The target was a HEPN AbiU2-like domain-containing protein from Gammaproteobacteria.

Target sequence: MENFTEVQGRFFALNSFFRSYYSFEALGDICNDYDSVYQSLNPFTHIHNVLLCDAVISWCKVFGSNKEECHWKNLISDHQAFRDRLFSELNITQKEFVAYQSKVLDFRNKWVVHYEPSYKHDVVPHFDLMLKSAVILHTFLRENVSDEFIYNGPVSIEGFGRSVGMAIMDSLKPIDQT

Starting minibinder sequence: MSLFEDLLDDDVILTKEEALEIVKEFFGEYIEGISDEILLKALKKNGPAEVFEMLENGESLLDLLEIEE

A model of the two together, with the target as the first chain:
């Protein structure tokens, strides 16, 4: 398997995805703990939504439209090798992944990028396949870093994301005691 | 600044020259007598984070690489 020479942008997109998702998850927990009297004063509702949007955008940079400059197909030369790994590890068919991808792209296009007043925000895609596919791509790219470079990223990209989420929780807890 | 600065990504990929520069800047006294070749082998094999931890603890990079002096 040949070394990749232009992987930095994909690593940045993947890092942003995990950072934004786990920050979104952490703030969701904080937002749910707010008293109903103070819900309209919750300062984190907008930030929570922005993190959701950024997570979806970041995933779509690498898995979205084939026209995305950072799409995995524009870096990985053996498309079938990556597809075989992706669908085997996800334990789903390509048809199922394409259906899921279409839902994420629809959400991104109609809610995140182009606000449509009739679009219901409660049709947010489940993140399970985004998380798992992002881990698989991250691992594949890390295994194929050129020998000319030193990998300086986290050992576990999910571990990195969870650490960001924990730092947010630790920094904002206990907000009620002040 | 230190909380979010520590969580902000550095470059995910470094050149060999960048990786050596960082080790020499922060651990210069602990790496006296160690060649750039050995430092690069350790950085490639274990990644900068593990190499930095070993240097902070005073551990031998040669033992990590199973290389005899």
């Amino acid at each position: 398997m040949e070394n990749f020479t232009e992987v930095q942008g994909r690593f940045f997109a993947l890092n942003s995805f995990f950072r934004s998702y786990y920050s979104f998850e952490a703030l969701g927990d904080i937002c749910n703990d707010y008293d109903s009297v103070y819900q309209s004063l919750n300062p984190f509702t907008h930030i929570h939504n922005v993190l959701l949007c950024d997570a979806v955008i970041s995933w779509c940079k690498v898995f979205g439209s084939n026209k995305e400059e950072c799409h995995w197909k524009n870096l990985i030369s053996d498309h079938q090798a990556f597809r075989d790994r992706l669908f085997s590890e996800l334990n789903i068919t390509q048809k199922e992944f394409v259906a899921y991808q279409s839902k994420v792209l629809d959400f991104r296009n109609k809610w995140v990028v182009h606000y449509e007043p009739s679009y219901k925000h409660d049709v947010v895609p489940h993140f399970d396949l985004m998380l798992k596919s992002a881990v698989i791509l991250h691992t594949f790219l890390r295994e194929n870093v050129s020998d000319e470079f030193i990998y300086n990223g986290p050992v576990s990209i999910e571990g990195f994301g969870r650490s960001v989420g924990m730092a947010i929780m630790d920094s904002l807890k206990p907000i009620d005691q002040t | 600044m230190s909380l979010f600065e520590d969580l902000l990504d550095d470059d995910v990929i470094l050149t060999k020259e960048e990786a050596l520069e960082i080790v020499k800047e922060f651990f210069g006294e602990y790496i006296e007598g160690i060649s750039d070749e050995i430092l690069l082998k350790a950085l490639k094999k274990n990644g900068p984070a593990e190499v930095f931890e070993m240097l902070e603890n005073g551990e031998s990079l040669l033992d990590l690489l199973e290389i005899e002096e």

Every structure and outcome described here was predicted by computation, and none was measured.

## Round 1: Four scattered positions

The binder received L3V, D11S, I13L and K16P. Leu3 had grazed the target, Asp11 had contacted target Gln8 and Asn152, Ile13 had nestled against target Val7, Phe11 and Phe149, and Lys16 against target Glu148. With these changes, the complex was predicted to be less stable. No reliable pose emerged to explain why, and the starting sequence remained the working design.

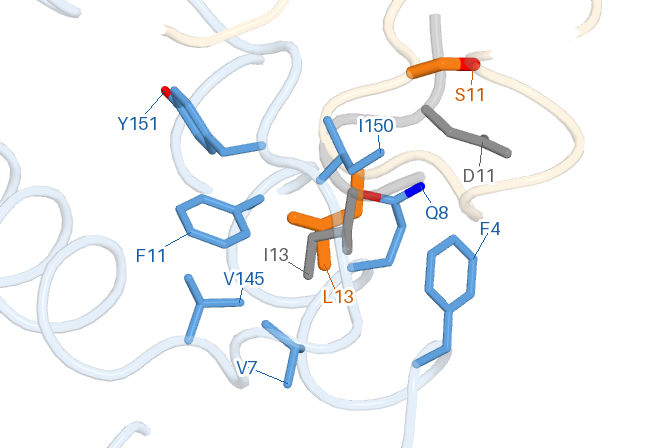
I13L and D11S near target Gln8 and Phe11, with old side chains gray, new ones orange and target residues blue. In every panel, a dashed line is a polar contact in that particular model; the text counts only contacts that most of the models share.

## Round 2: Loop, strand and helix

D9S, D10E, I13F and L43R came together. Binder Asp9 had formed a salt bridge with target Arg19, Asp10 had made little contact, Ile13 had occupied its hydrophobic patch, and Leu43 had rested on target Ile150. The variant was expected to bind far less tightly and was dropped. Its placement was uncertain, though extra bulk or charge at nonpolar contacts may have hurt.

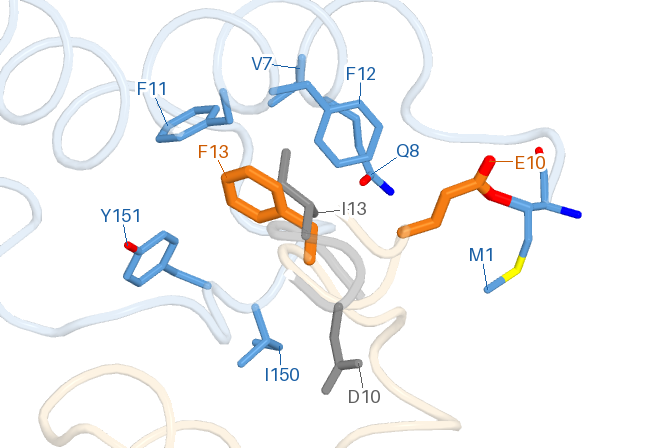
I13F and D10E near target Val7, Phe11 and Phe12.

## Round 3: Two leucines

L7Y replaced a peripheral binder leucine, and L14R a strand leucine that lay against target Asn152 and shared a backbone hydrogen bond with target Ile150. Put simply, the pair weakened predicted binding and was discarded. No dependable pose was found, and neither change could be blamed alone.

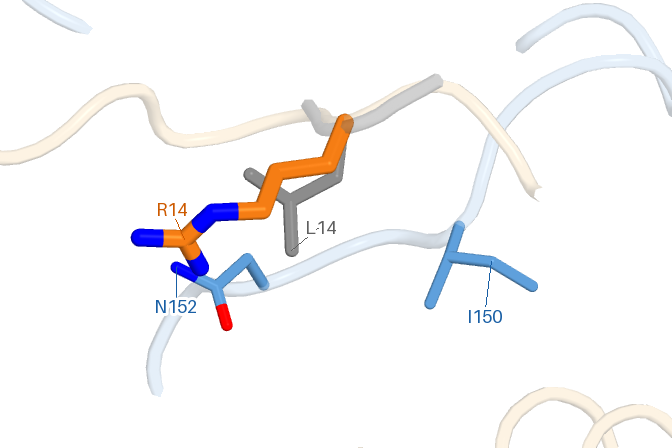
L14R beside target Ile150 and Asn152.

## Round 4: Two lysines

K16W and K44E altered two binder helices. Lys16 had touched target Glu148, while Lys44 had leaned on target Ile150 and hydrogen-bonded to the backbone of target Ser146 and Phe149. The modelled complex became far less stable, so neither was kept. The pose was unresolved, but glutamate cannot donate lysine's hydrogen bonds and might be repelled by nearby target acids.

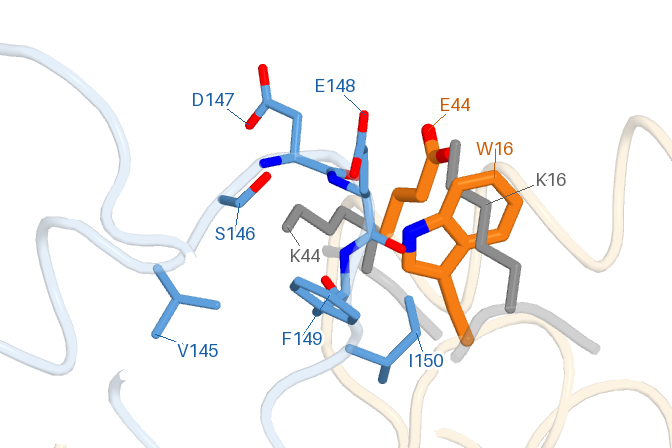
K44E and K16W, laid onto the earlier design's pose, near target Asp147, Glu148 and Ile150.

## Round 5: Around target Ile150

L14M and A19R changed the binder's strand leucine and a helical alanine, both in contact with target Ile150. The binder was expected to hold far less tightly, and the pair was rejected. It could not be placed reliably; perhaps arginine was too large for alanine's space.

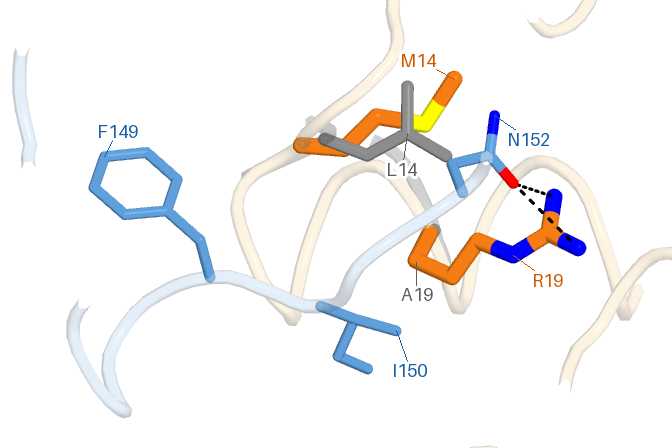
L14M and A19R near target Phe149, Ile150 and Asn152.

## Round 6: A loop and two helices

Next came D9M, K44L, P48L and E50D. Binder Asp9 had paired with target Arg19, Lys44 had bonded to the target backbone, Pro48 had covered target Ile150 and Asn152, and Glu50 had lacked a steady partner. Together they made the binder stick more tightly in the prediction, giving a new working design.

Binder Leu44 packed against target Asp147 and Ile150, while Leu48 and Lys16 gained hydrogen bonds to the backbone of target Tyr151 and Asp147, respectively. Met9 and Asp50 only brushed the target. Unlike proline, leucine has a backbone NH to donate, which may have helped, although no change was isolated.

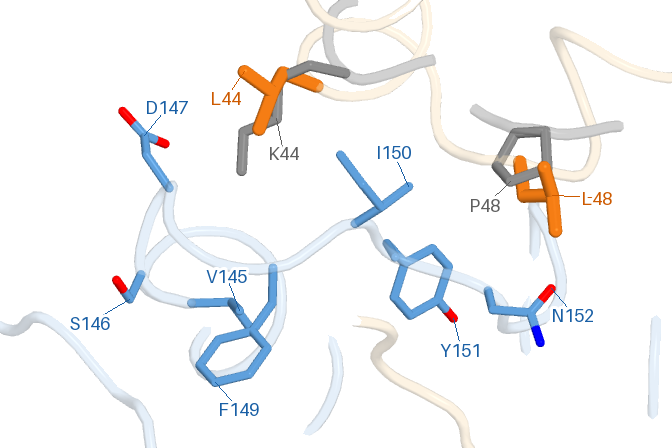
K44L and P48L near target Asp147, Ile150 and Tyr151.

## Round 7: Two small residues

G47S and A49Y enlarged binder Gly47, which had skimmed target Tyr151, and Ala49, which had skimmed target Gly153 and Val155. The complex was computed to be far less stable, and both were set aside. Ser47 pressed on target Tyr151, and Tyr49 on target Gly153 and Pro154, so the added contact may have represented crowding.

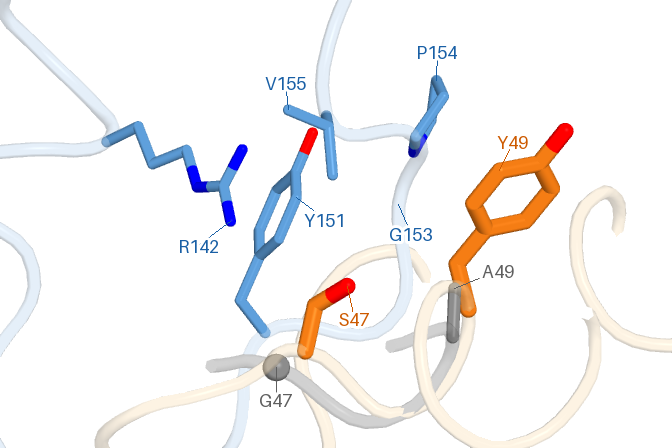
A49Y and G47S near target Tyr151, Gly153 and Pro154.

## Round 8: A ring on the strand

L14Y alone replaced the binder leucine beside target Ile150 and Asn152. Binding was expected to be far weaker, so leucine stayed. No trustworthy pose remained; the bulky ring possibly interfered with backbone pairing between the strands.

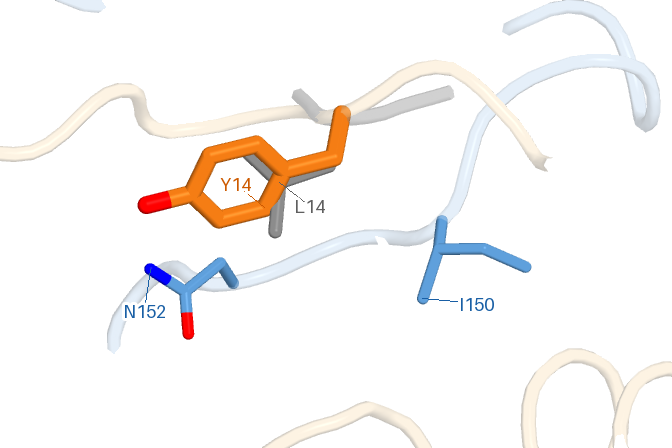
L14Y beside target Ile150 and Asn152.

## Round 9: The loop glycine

G47S returned by itself, where the binder's glycine had lightly touched target Tyr151. It loosened the predicted grip and was not retained. Serine again packed against that tyrosine, suggesting that glycine's small size or backbone freedom mattered more than extra contact.

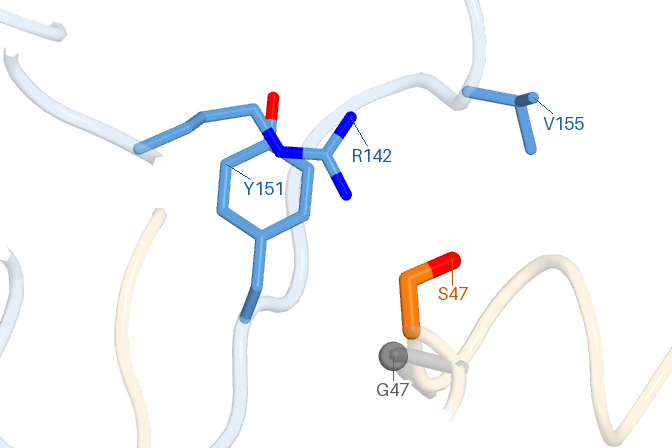
G47S near target Arg142, Tyr151 and Val155.

## Round 10: Two light contacts

T15P and N46F replaced binder Thr15, loosely adjoining target Glu148 through Ile150, and Asn46, just reaching target Arg142. With both, the complex was predicted to be more stable, and they entered the working design.

Pro15 packed against target Phe149, and the backbone of Phe46 hydrogen-bonded to target Arg142. Binder Lys16 traded its bond to target Asp147 for a backbone bond with Glu148, while binder Ile13 lost target Val7. Proline may have stiffened the strand while offering the aromatic ring a nonpolar face, but either change could have been responsible.

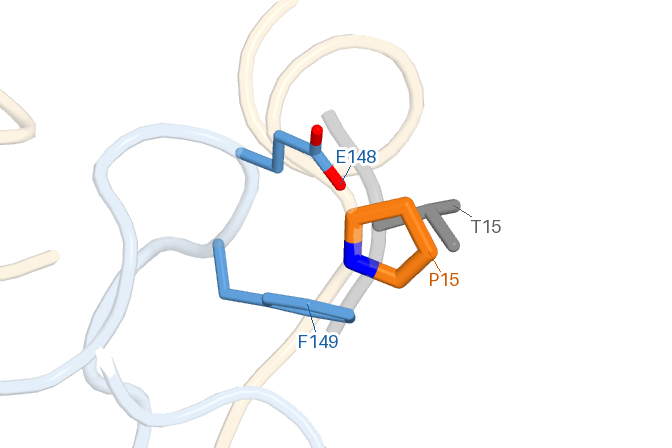
T15P beside target Glu148 and Phe149.

## Round 11: Rings and polar groups

F4W, L14Y, A19E and L48Q were combined. Binder Phe4 had no steady contact, whereas Leu14, Ala19 and Leu48 had lined target Ile150 through Asn152. The variant was expected to bind far less tightly and was abandoned. It had no convincing pose, as with L14Y alone, so that change may have sufficed.

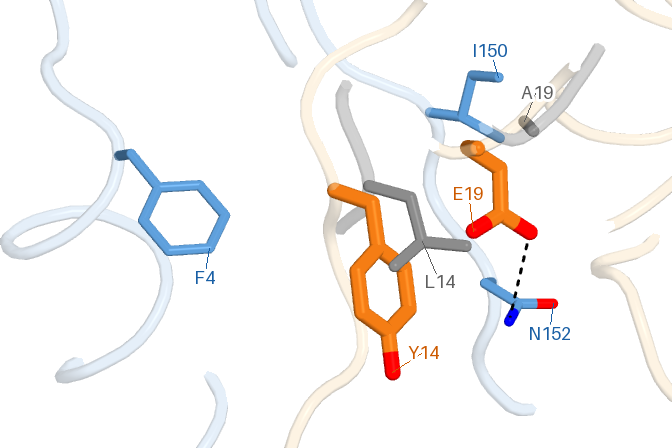
L14Y and A19E near target Ile150 and Asn152.

## Round 12: An amide on the strand

L14Q put a polar side chain where the binder's leucine had rested on target Asn152. Put simply, predicted binding weakened, and leucine was retained. Gln14 kept the backbone bond to target Ile150 and hydrogen-bonded to Asn152. Despite other gains, binder Asp11, Val12 and Phe46 lost contacts with target Asn152, Phe12 and Arg142, respectively, suggesting an unfavorable shift in seating.

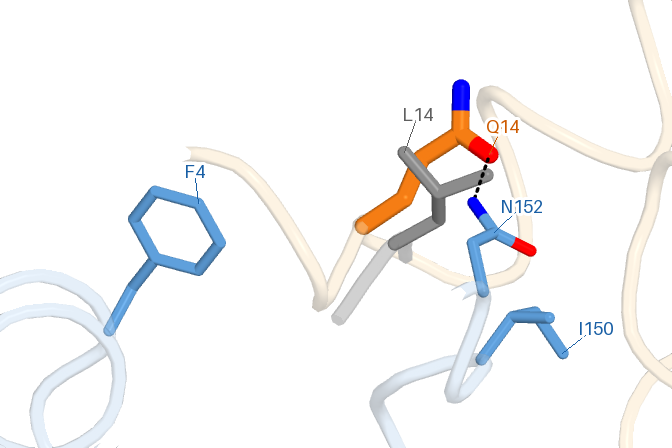
L14Q near target Ile150 and Asn152.

## Round 13: A ring on the fourth helix

A49Y was tested alone, replacing the binder alanine that grazed target Gly153 and Val155. The modelled complex was less stable, leaving the working design unchanged. Tyrosine scarcely reached target Gly153, apparently adding bulk without useful packing.

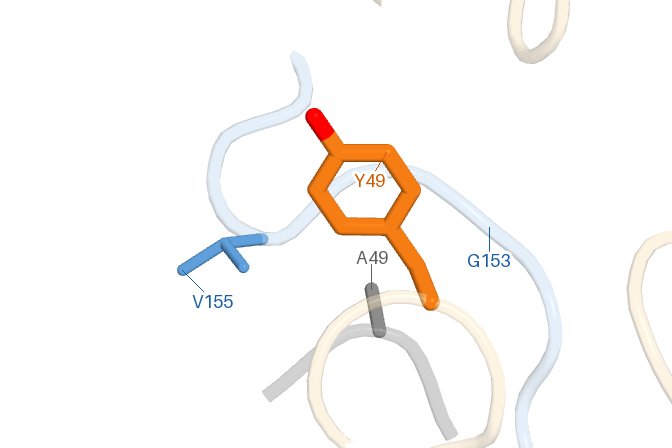
A49Y near target Gly153 and Val155.

## Round 14: An unbranched side chain

L48M replaced binder Leu48, which had touched target Asn152 and shared a backbone bond with target Tyr151. With L48M, the binder was expected to bind more tightly, and it became the working design. Methionine preserved both contacts and also reached target Ile150. Its longer, flexible chain probably recovered the packing proline once supplied without sacrificing the hydrogen bond.

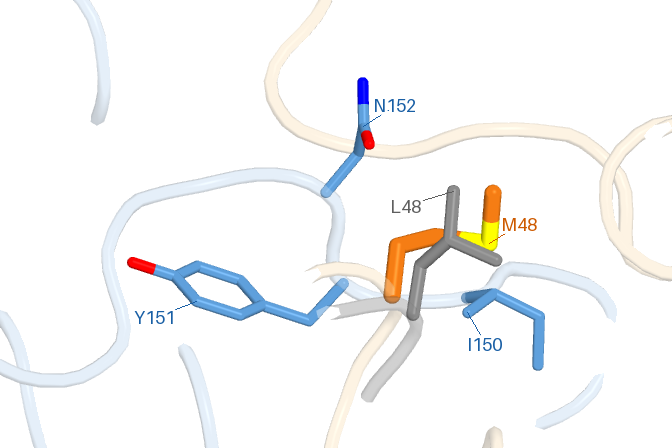
L48M beside target Ile150, Tyr151 and Asn152.

## Round 15: Glutamine with tyrosine

L14Q and A49Y were paired, replacing binder Leu14 against target Asn152 and Ala49 near target Gly153. They made the binder stick less tightly in the model and were left out. Both new residues hydrogen-bonded to target Asn152, but binder Val12 lost its backbone bond to target Gly153, and Met48 lost target Ile150. Those losses plausibly outweighed the gains.

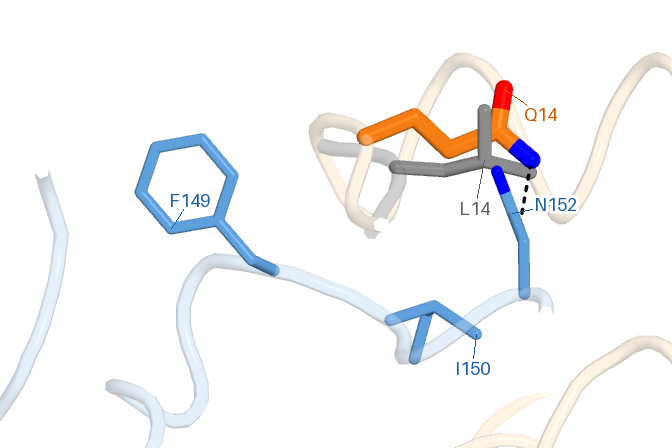
L14Q near target Phe149, Ile150 and Asn152.

## Round 16: Two isoleucines

E5I and V12I followed. Binder Glu5 had no consistent partner, while Val12 had sat among target Gln8, Phe11, Phe12 and Tyr151. The complex was predicted to lose stability, so neither was adopted. Ile5 reached target Ser163, and Ile12 kept most of valine's contacts, apart from packing on target Gln8. The contacts did not clearly explain the result.

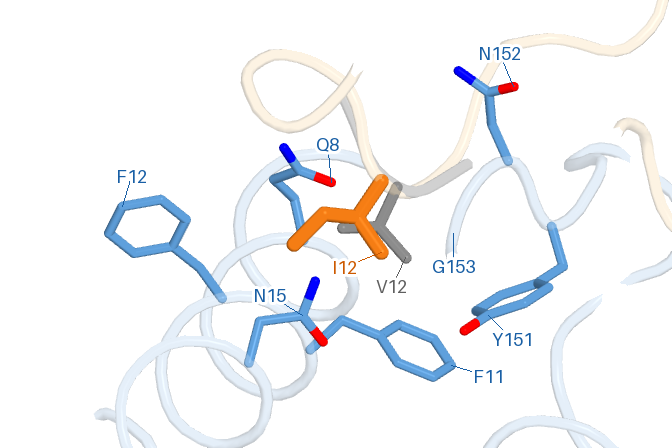
V12I among target Gln8, Phe11, Phe12 and Tyr151.

## Round 17: Strand neighbors

I13E and L14A replaced binder Ile13, then against target Phe11, Val145 and Phe149, and Leu14, against target Asn152. Binding was expected to be far weaker, and both were discarded. No pose was reliable, but placing a charge in a hydrophobic patch while trimming its neighbor was probably costly.

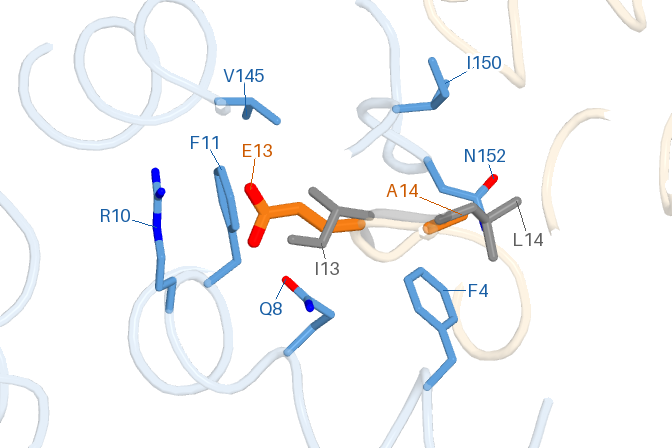
I13E and L14A near target Phe11, Val145 and Asn152.

## Round 18: Nonpolar sizes

L44V shortened binder Leu44, which had contacted target Asp147 and Ile150, and A49L enlarged the binder alanine near target Gly153. The pair greatly weakened predicted binding and was rejected. Val44 no longer reached target Ile150, and Leu49 only brushed target Gly153 and Pro154. Lost packing, unhelpful bulk or both may have been the cause.

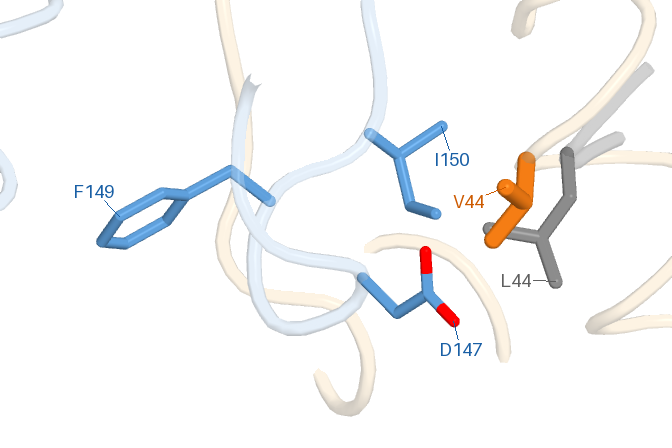
L44V near target Asp147, Phe149 and Ile150.

## What the predictions favored

The best design came from round 14 and carried D9M, T15P, K44L, N46F, P48M and E50D. It was predicted to bind far better than the start, with moderate confidence in its interface.

Final sequence: MSLFEDLLMDDVILPKEEALEIVKEFFGEYIEGISDEILLKALLKFGMADVFEMLENGESLLDLLEIEE

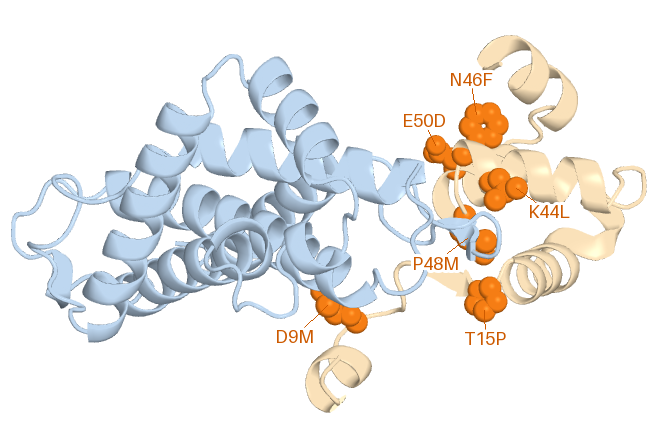
The final complex, with the target pale blue, the binder pale orange and side chains that differ from the start as orange spheres.

The predictions favored backbone pairing with target Glu148 through Gly153, supplied by binder positions 12, 14, 16 and 48 and surrounded by nonpolar packing. Modest aliphatic side chains, Val12 and Ile13, met the target's aromatic patch around Phe11, and leucine was preferred at binder position 14. Binder Lys16, Ala19, Leu43, Leu44 and the flexible Met48 enclosed target Ile150, with Lys16 also forming a salt bridge to target Glu148. Binder Pro15 and Phe46 were supported only as a pair.

The clearest things to avoid in the binder were tyrosine or glutamine at position 14, serine at 47 and tyrosine at 49, with the latter two positions favoring their original small residues. New charges at positions 13, 14, 19 and 43, or an acid at 44, also looked unfavorable, though they were tested only alongside other changes.